# Designing a nanobody against a DUF2564 family protein

The target is a DUF2564 family protein from Bacillaceae, possibly just one domain of it.

Target sequence: MTRPSEERYGYNELKQVEMAIKSAEHMVGQATRSMDEGQLQAATQALEDAKKQYYDAFSHQTGVDQAFFEFSSELIDKLSHQLDEARD

The site spans helical residues from K51 to D77 and an intervening loop, Q61 to G63. It offers aromatic side chains (Y54, Y55, F58, F69) beside acidic ones (E70, E74, D77).

The binder is a 125-residue nanobody, numbered sequentially rather than by an antibody scheme.

Starting design: QVQLVESGGGSVQAGGSLRLSCAASGRTSSIRLMAWFRQAPGKERENVAVIIVKASVTYYAESVKGRFTISRDNAKNTVYLQMNSLKPEDTAVYYCAAAEKYIRDSEEPEKYDYWGQGTQVTVSS

Predicted complex (target, then binder):
Amino acid sequence: MTRPSEERYGYNELKQVEMAIKSAEHMVGQATRSMDEGQLQAATQALEDAKKQYYDAFSHQTGVDQAFFEFSSELIDKLSHQLDEARD
Amino acid sequence: QVQLVESGGGSVQAGGSLRLSCAASGRTSSIRLMAWFRQAPGKERENVAVIIVKASVTYYAESVKGRFTISRDNAKNTVYLQMNSLKPEDTAVYYCAAAEKYIRDSEEPEKYDYWGQGTQVTVSS
Repeated sequence: MTRPSEERYGYNELKQVEMAIKSAEHMVGQATRSMDEGQLQAATQALEDAKKQYYDAFSHQTGVDQAFFEFSSELIDKLSHQLDEARD
Repeated sequence: QVQLVESGGGSVQAGGSLRLSCAASGRTSSIRLMAWFRQAPGKERENVAVIIVKASVTYYAESVKGRFTISRDNAKNTVYLQMNSLKPEDTAVYYCAAAEKYIRDSEEPEKYDYWGQGTQVTVSS
């Protein structure tokens, strides 16, 4: 178990990444169902925000949680693919 | 094992553009990060850009931010470095690197498992 302050800080950042990915997933789902240009752009922005939070959390880890970042990468990749498919 | 091969280097005048390619082959499914480094004569090898491969999450050294773009071809295990607004101080041998783990210190060359042979970029004033 890490020190309380380091654990709390690191856990909160990882939780922020999870929530950003969930938000992007929701917006991608809406955009791909509607095919609305504004919604597609908003979903793209939400995904970019999730990527930024991913990197920020990544760079602040005391020990990099391989399983968390692998799983998060898979989700981000899936959402990116869905947006690319929608633009075809 | 993973092999990395750079291409696209050359000579260009200041203000010009170049695009470097790094083709990965072998057990490429094990790669988690790819990066570009450069080494100018008499200087230490320094990080230029990093990409977390699957997520396409990118990072740039401050000296190249806004001018260089790292990207990945989803259909191939190829990473690119688009270099715009080139300056004479960008002259260096550029190296492609890859790591099999998510690493915190991605700007440190010692953290990378595989390296290409390098490609020369020369920017004349």

All structures and binding effects here are computed, not measured, and may be mistaken. Each round mutates the incumbent, the best design so far. Mutations always name binder residues.

## Round 1: A55V

Problem: Binder A55, in CDR2, rests against target S73 and I76. Does A55V damage the interface?

Solution: Yes, predicted binding suffers, and the starting design stays. Valine keeps both contacts and reaches target Y54, so the contacts do not explain the loss.

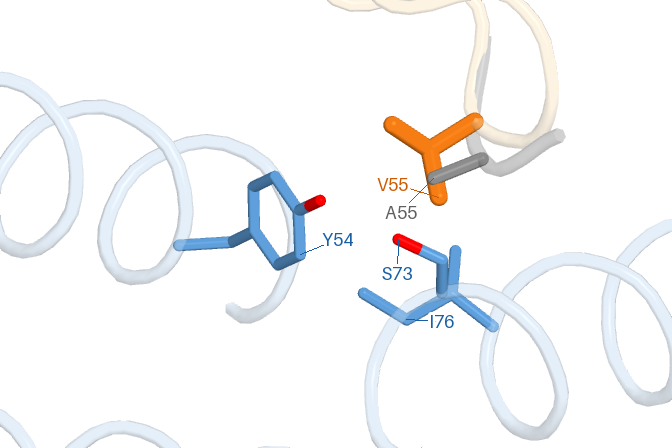
A55V beside target Y54, S73 and I76, with the old side chain gray, the new one orange and target residues blue. Only one of the repeated predictions is pictured each time, with dashes for its possible hydrogen bonds; the text counts only contacts that most of the models share.

## Round 2: Y102D

Problem: Binder Y102, in CDR3, lies against target F58, Q66, F69 and E70, hydrogen-bonding to E70, S73 and, through its backbone, Q66. Is Y102D at least as good as the incumbent?

Solution: No, it is predicted to fall far short, with no reliable pose. Aspartate probably forfeits the aromatic packing while bringing negative charge near target E70.

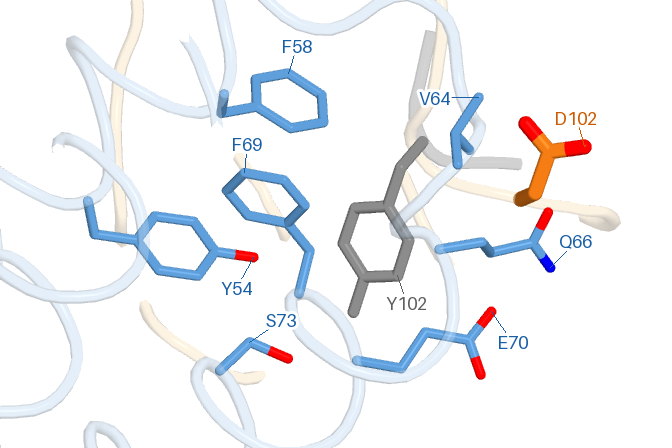
Y102D with target F58, F69, E70 and S73.

## Round 3: S56F/R104Q

Problem: Binder S56, in CDR2, grazes target K51, while R104, in CDR3, brushes target F58, S59, Q61, T62 and V64. Is the binder worse after S56F/R104Q?

Solution: Yes, it is expected to bind worse. The phenylalanine still only grazes target K51, and the glutamine settles against target Q61. Neither mutation can be blamed individually.

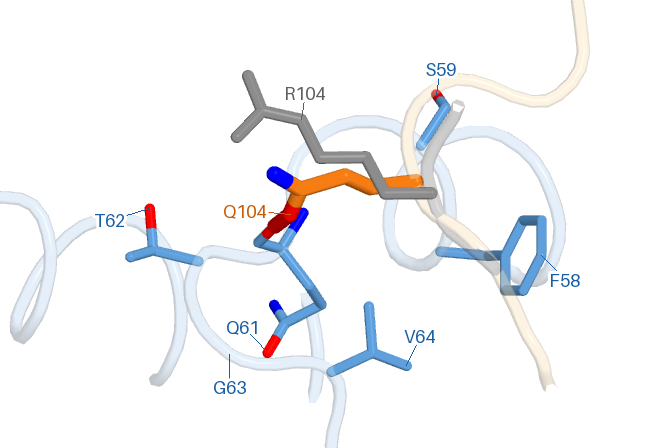
R104Q with target F58, Q61, T62 and V64.

## Round 4: Y102H

Problem: Y102H puts a smaller ring where tyrosine meets target F58, F69 and E70. How does its affinity compare with the incumbent's?

Solution: Predicted affinity is far lower, and the pose is uncertain. Histidine perhaps cannot both cover the phenylalanines and reach tyrosine's hydrogen-bond partners.

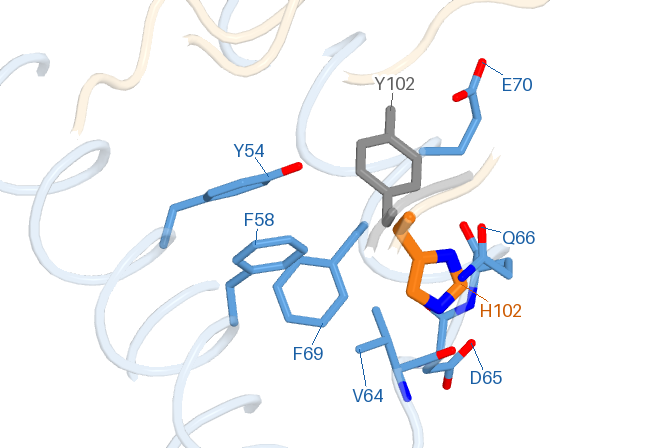
Y102H, laid onto the earlier design's pose, with target F58, F69 and E70.

## Round 5: A99T/S106R

Problem: In CDR3, binder A99 has no persistent target contact, and S106 skims target Y55. Does A99T/S106R harm the interface?

Solution: No, it likely benefits binding and becomes the incumbent. T99 makes no lasting contact, and R106 only skims target F58 and S59.

The gains lie in CDR2. Binder A55 now meets target Y54, while binder Y59 meets target F58 and hydrogen-bonds to the backbone of target Y55. Binder V57 loses target K51. The pair may act indirectly by reseating the loops, but their contributions cannot be separated.

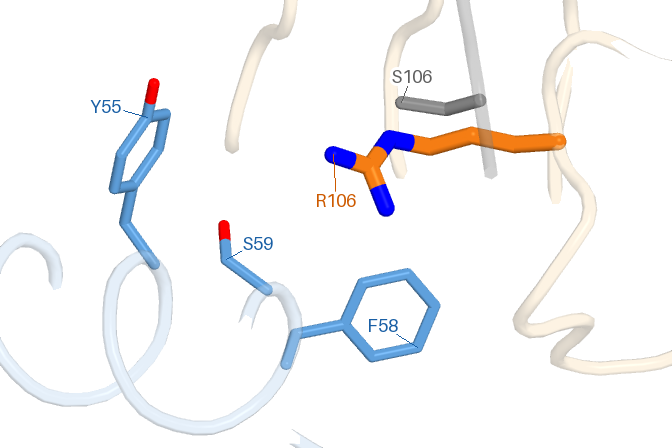
S106R with target Y55, F58 and S59.

## Round 6: A55V

Problem: With A99T/S106R in place, binder A55 touches target Y54, S73 and I76. Does A55V at least match this incumbent?

Solution: Yes, it is predicted to surpass it and is carried forward. Valine keeps the same partners. Binder R104 gains target Q61, while binder R32 and Y102 lose some contact with target E70, and Y102 stops packing against target Q66.

The same mutation lost in round 1, so background matters. Perhaps the reseated loop lets valine fit snugly between target Y54 and I76.

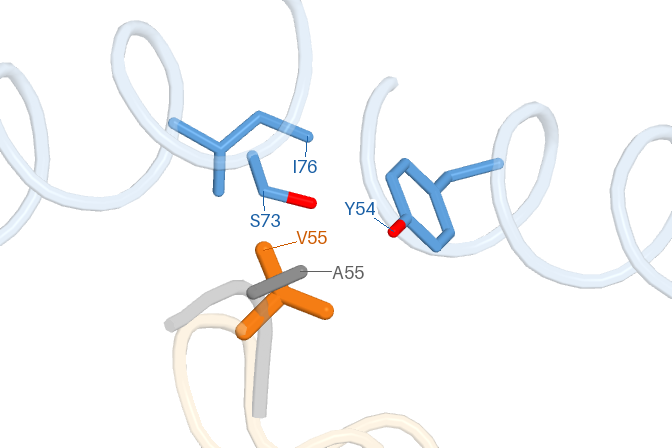
A55V with target Y54, S73 and I76.

## Round 7: Y102I

Problem: Binder Y102 now lies against target F58, F69 and E70, hydrogen-bonding to S73 and, by its backbone, Q66. Does Y102I make a worse binder?

Solution: Yes, predicted binding is far worse. Isoleucine keeps the three packing partners but neither hydrogen bond, and binder I52 and V57 lose target Y54. A new salt bridge from binder R32 to target E74 does not compensate. Hydrophobicity alone seems insufficient here.

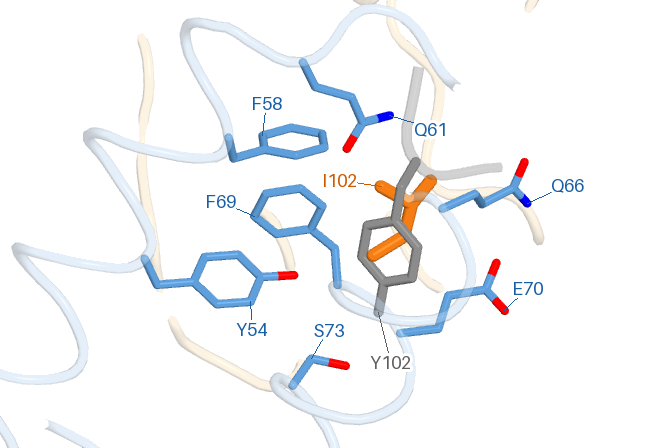
Y102I with target Y54, F58, F69 and S73.

## Round 8: Y102W

Problem: Y102W enlarges the ring lying against target F58, F69 and E70. Where does it stand against the incumbent?

Solution: Far below it in predicted affinity, without a trustworthy pose. Tryptophan may be too wide, and it lacks the hydroxyl that reaches target S73.

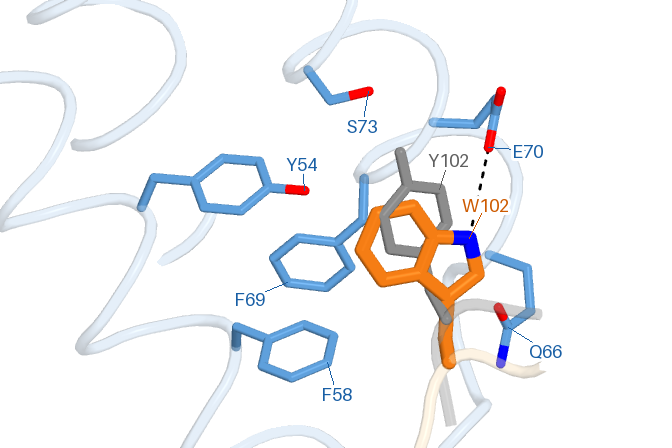
Y102W with target F58, F69, E70 and S73.

## Round 9: K54P/Y102F

Problem: Binder K54, in CDR2, touches target S73 and forms a salt bridge with target E74. Binder Y102 packs against target F58 and F69 and hydrogen-bonds to S73. Does K54P/Y102F damage the interface?

Solution: Yes, modelled binding suffers greatly. Proline touches target S73, E74 and D77, and phenylalanine keeps the ring's packing, adding target Q66. Yet the salt bridge and the hydrogen bonds at 102 disappear, despite new backbone bonds from binder V53 and V55 to target S73. This round alone cannot divide the blame.

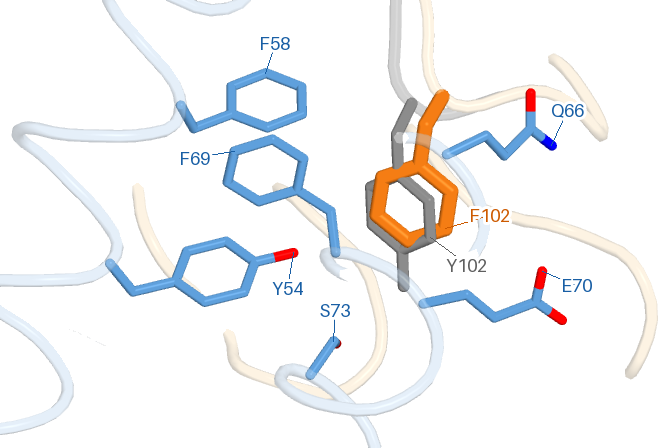
Y102F with target F58, Q66, F69 and S73.

## Round 10: Y59Q

Problem: Binder Y59, in CDR2, rests on target Y55 and F58 and hydrogen-bonds to the former's backbone. Does Y59Q clear the incumbent's bar?

Solution: No, the prediction puts it far below, with no dependable pose. Glutamine can hydrogen-bond, but probably cannot replace a broad ring against two aromatic neighbours.

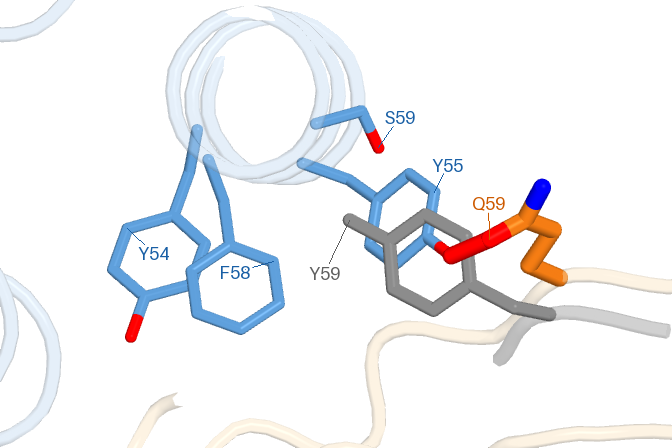
Y59Q with target Y55, F58 and S59.

## Round 11: V55P

Problem: Binder V55 sits against target Y54, S73 and I76. Is the binder worse after V55P?

Solution: Yes, it is expected to bind far worse, and its placement is uncertain. Proline restricts the backbone and removes an amide hydrogen, which may distort CDR2.

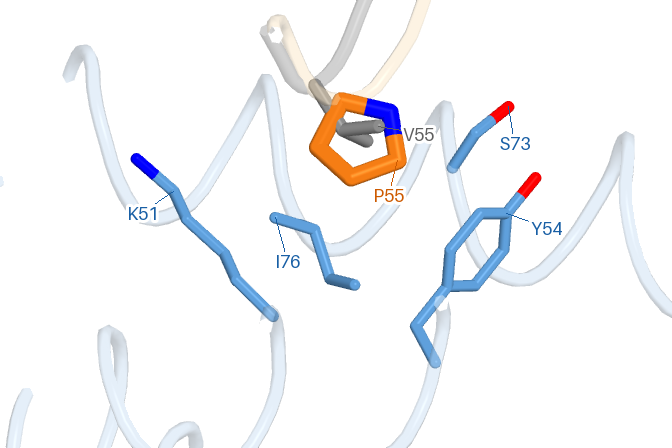
V55P with target Y54, S73 and I76.

## Round 12: Y102N

Problem: Y102N puts a small, neutral amide where tyrosine contacts target F58, F69, E70 and S73. How does it compare with the incumbent?

Solution: Its computed binding is far weaker, and no convincing pose emerges. Since asparagine is uncharged, aspartate's earlier loss probably involved more than repulsion: both lack the ring and its reach.

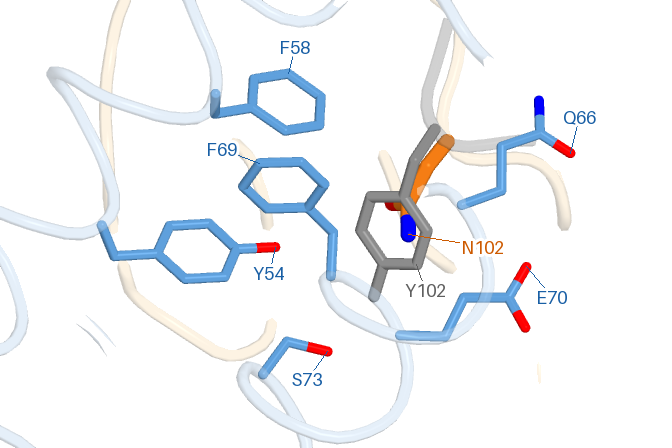
Y102N with target F58, F69, E70 and S73.

## Round 13: Y59G/R104E

Problem: Binder Y59 contacts target Y55 and F58, and binder R104 lies against target Q61 and T62. Does Y59G/R104E hurt the interface?

Solution: Yes, predicted binding drops sharply. Glycine scarcely reaches target Y55, while glutamate touches target T62 and hydrogen-bonds to the backbone of target G63. Added contacts from binder V57 and Y102 do not rescue it. Losing the ring is a plausible cause, given Y59Q, but neither mutation is isolated.

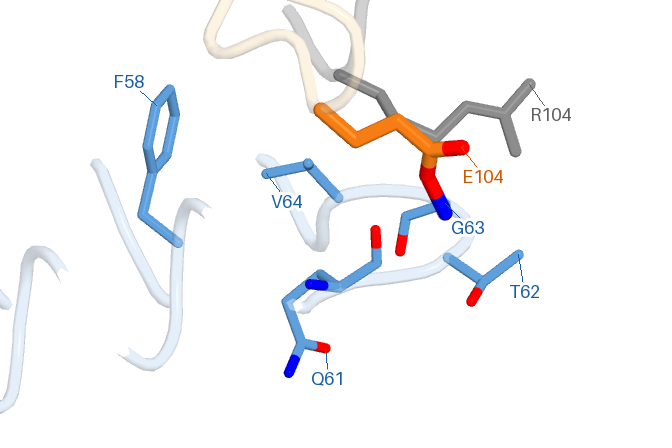
R104E with target Q61, T62 and G63.

## Round 14: K54P

Problem: K54P alone replaces the lysine that touches target S73 and pairs with target E74. Is it as good as the incumbent?

Solution: No, it is predicted to fall short. Proline contacts target S73, E74 and D77, and the backbone bonds of round 9 return. However, the salt bridge goes, as does binder Y102's hydrogen bond to target S73.

Positive charge seems to suit this acidic patch. The steeper drop in round 9 suggests that Y102F carries its own cost.

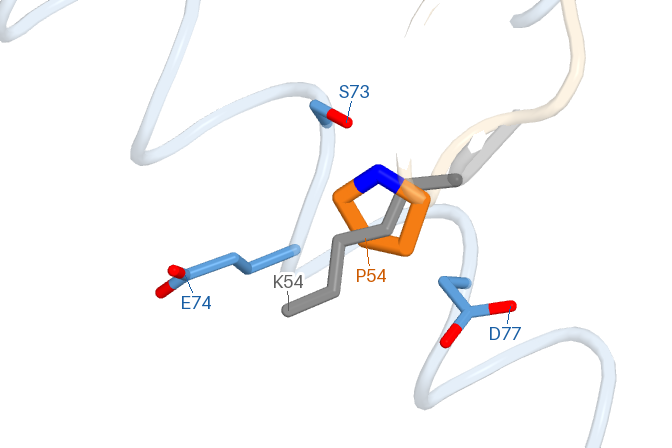
K54P with target S73, E74 and D77.

## Round 15: R104L

Problem: Binder R104 leans on the target's loop at Q61 and T62. Does R104L weaken the binder?

Solution: Yes, modelled binding is far worse, with no reliable pose. A branched, bulky hydrophobe may fit poorly against this polar loop.

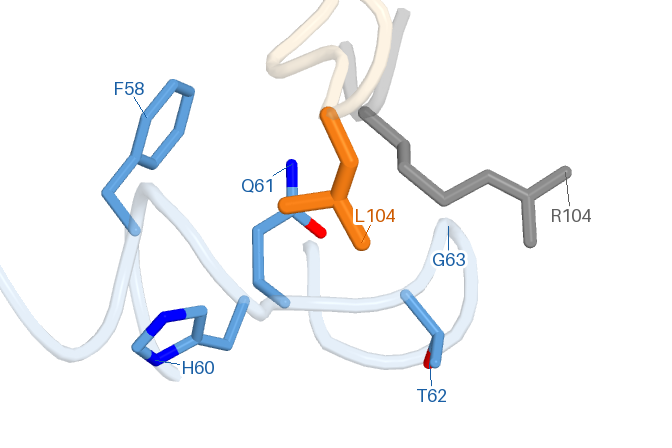
R104L, laid onto the earlier design's pose, with target Q61, T62 and G63.

## Round 16: I52L/Y102D

Problem: Binder I52, in CDR2, packs against target Y54 and F58, and binder Y102 against target F58, F69 and E70. How does I52L/Y102D compare with the incumbent?

Solution: It falls far behind in predicted affinity, and its pose is unresolved. Y102D alone did the same to the starting design, so this says little about leucine.

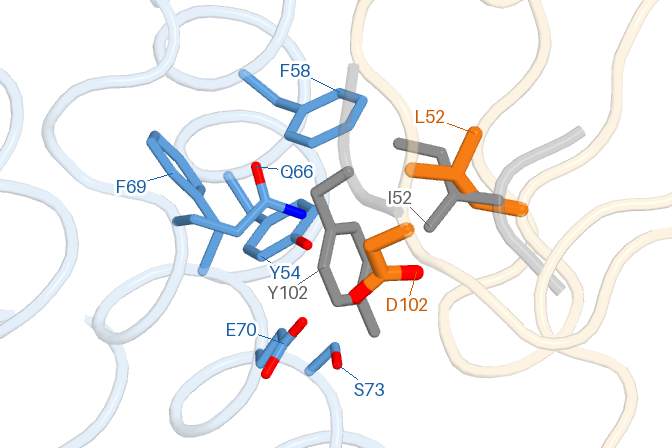
I52L/Y102D with target Y54, F58, F69 and E70.

## Round 17: Y102T

Problem: Y102T keeps a hydroxyl on a much shorter side chain, where tyrosine spans target F58, F69, E70 and S73. Does it damage the interface?

Solution: Yes, binding likely suffers badly. Threonine touches only target F58 and E70, and both hydrogen bonds vanish. Binder R32 switches its salt bridge from target E70 to E74, and binder K54 gains one with target D77. The hydroxyl apparently needs the ring to position it.

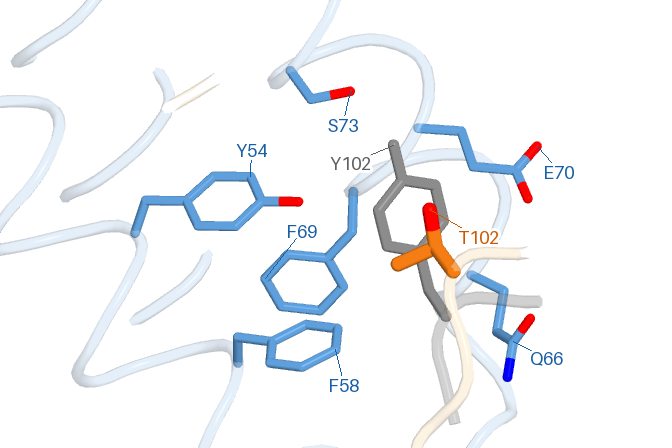
Y102T with target F58, F69, E70 and S73.

## Round 18: R104A

Problem: R104A trims the arginine lying against target Q61 and T62 to a methyl group. Does it match the incumbent or better?

Solution: Yes, it is predicted to surpass it and takes its place. Alanine keeps both contacts. Binder Y102 gains a backbone hydrogen bond to target Q61 and packs against target S73, which binder K54 releases.

A small side chain may let CDR3 approach the loop more closely. That would fit leucine's loss, and the glutamine and glutamate results, though those came with other mutations.

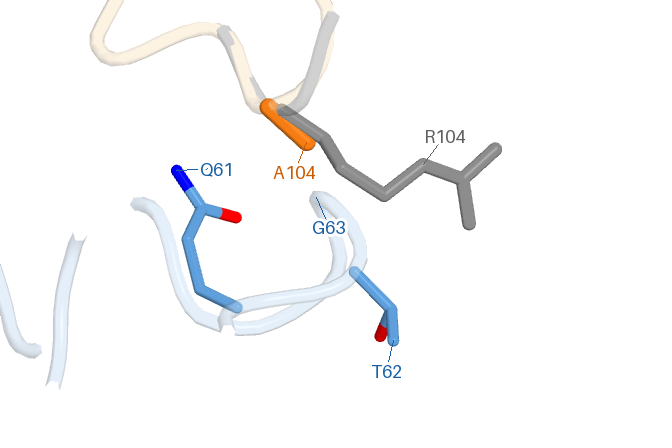
R104A with target Q61, T62 and G63.

## Round 19: V57I/R106H

Problem: Binder V57, in CDR2, rests on target Y54 and Y55, while binder R106 grazes target F58 and S59. Is the binder worse after V57I/R106H?

Solution: Yes, predicted binding is far worse, and the incumbent stays. Isoleucine adds target K51, and histidine only brushes target F58. Binder Y102 and I103 lose their backbone bonds to target Q61, and Y102 loses its packing against target S73. Either mutation might have shifted CDR3.

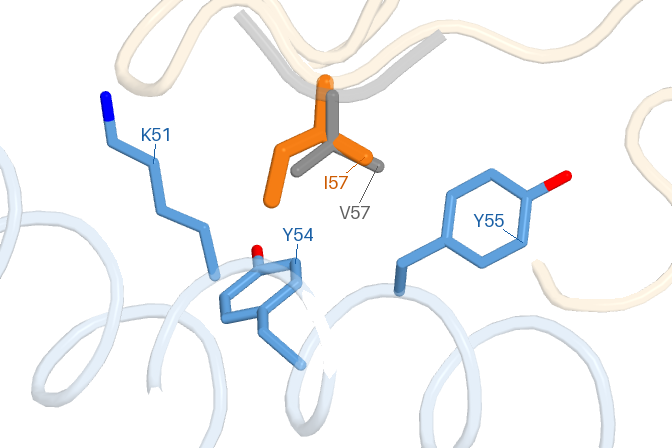
V57I with target K51, Y54 and Y55.

## What this target wants

The best design carries A55V/A99T/R104A/S106R. It is predicted to bind far better than the start, with a confidently modelled interface.

Final design: QVQLVESGGGSVQAGGSLRLSCAASGRTSSIRLMAWFRQAPGKERENVAVIIVKVSVTYYAESVKGRFTISRDNAKNTVYLQMNSLKPEDTAVYYCAATEKYIADREEPEKYDYWGQGTQVTVSS

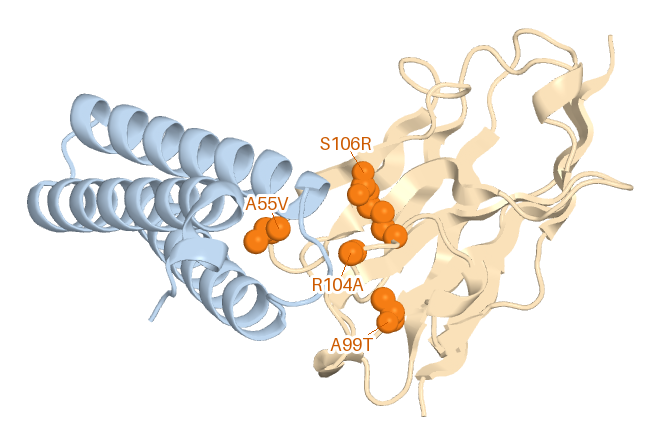
The final complex, with the target pale blue, the binder pale orange and side chains that differ from the start as orange spheres.

The predictions favor two binder tyrosines as anchors. Y102 covers target F58 and F69 and hydrogen-bonds to target S73, and every replacement tried fares far worse. Y59 covers target Y55 and F58 and bonds to the backbone of target Y55.

Around them, binder L33, I52, V55 and V57 give aliphatic packing against the target's aromatic face and I76. Valine at 55 is favored only once A99T/S106R is present. Binder R32 and K54 supply positive charges for target E70 and E74, although L33 and R32 are untested. At 104, the predictions favor alanine, with the neighbouring CDR3 backbone hydrogen-bonding to target Q61.

They argue against replacing either tyrosine, against proline at 54 or 55, against leucine at 104, and against the V57I/R106H pair.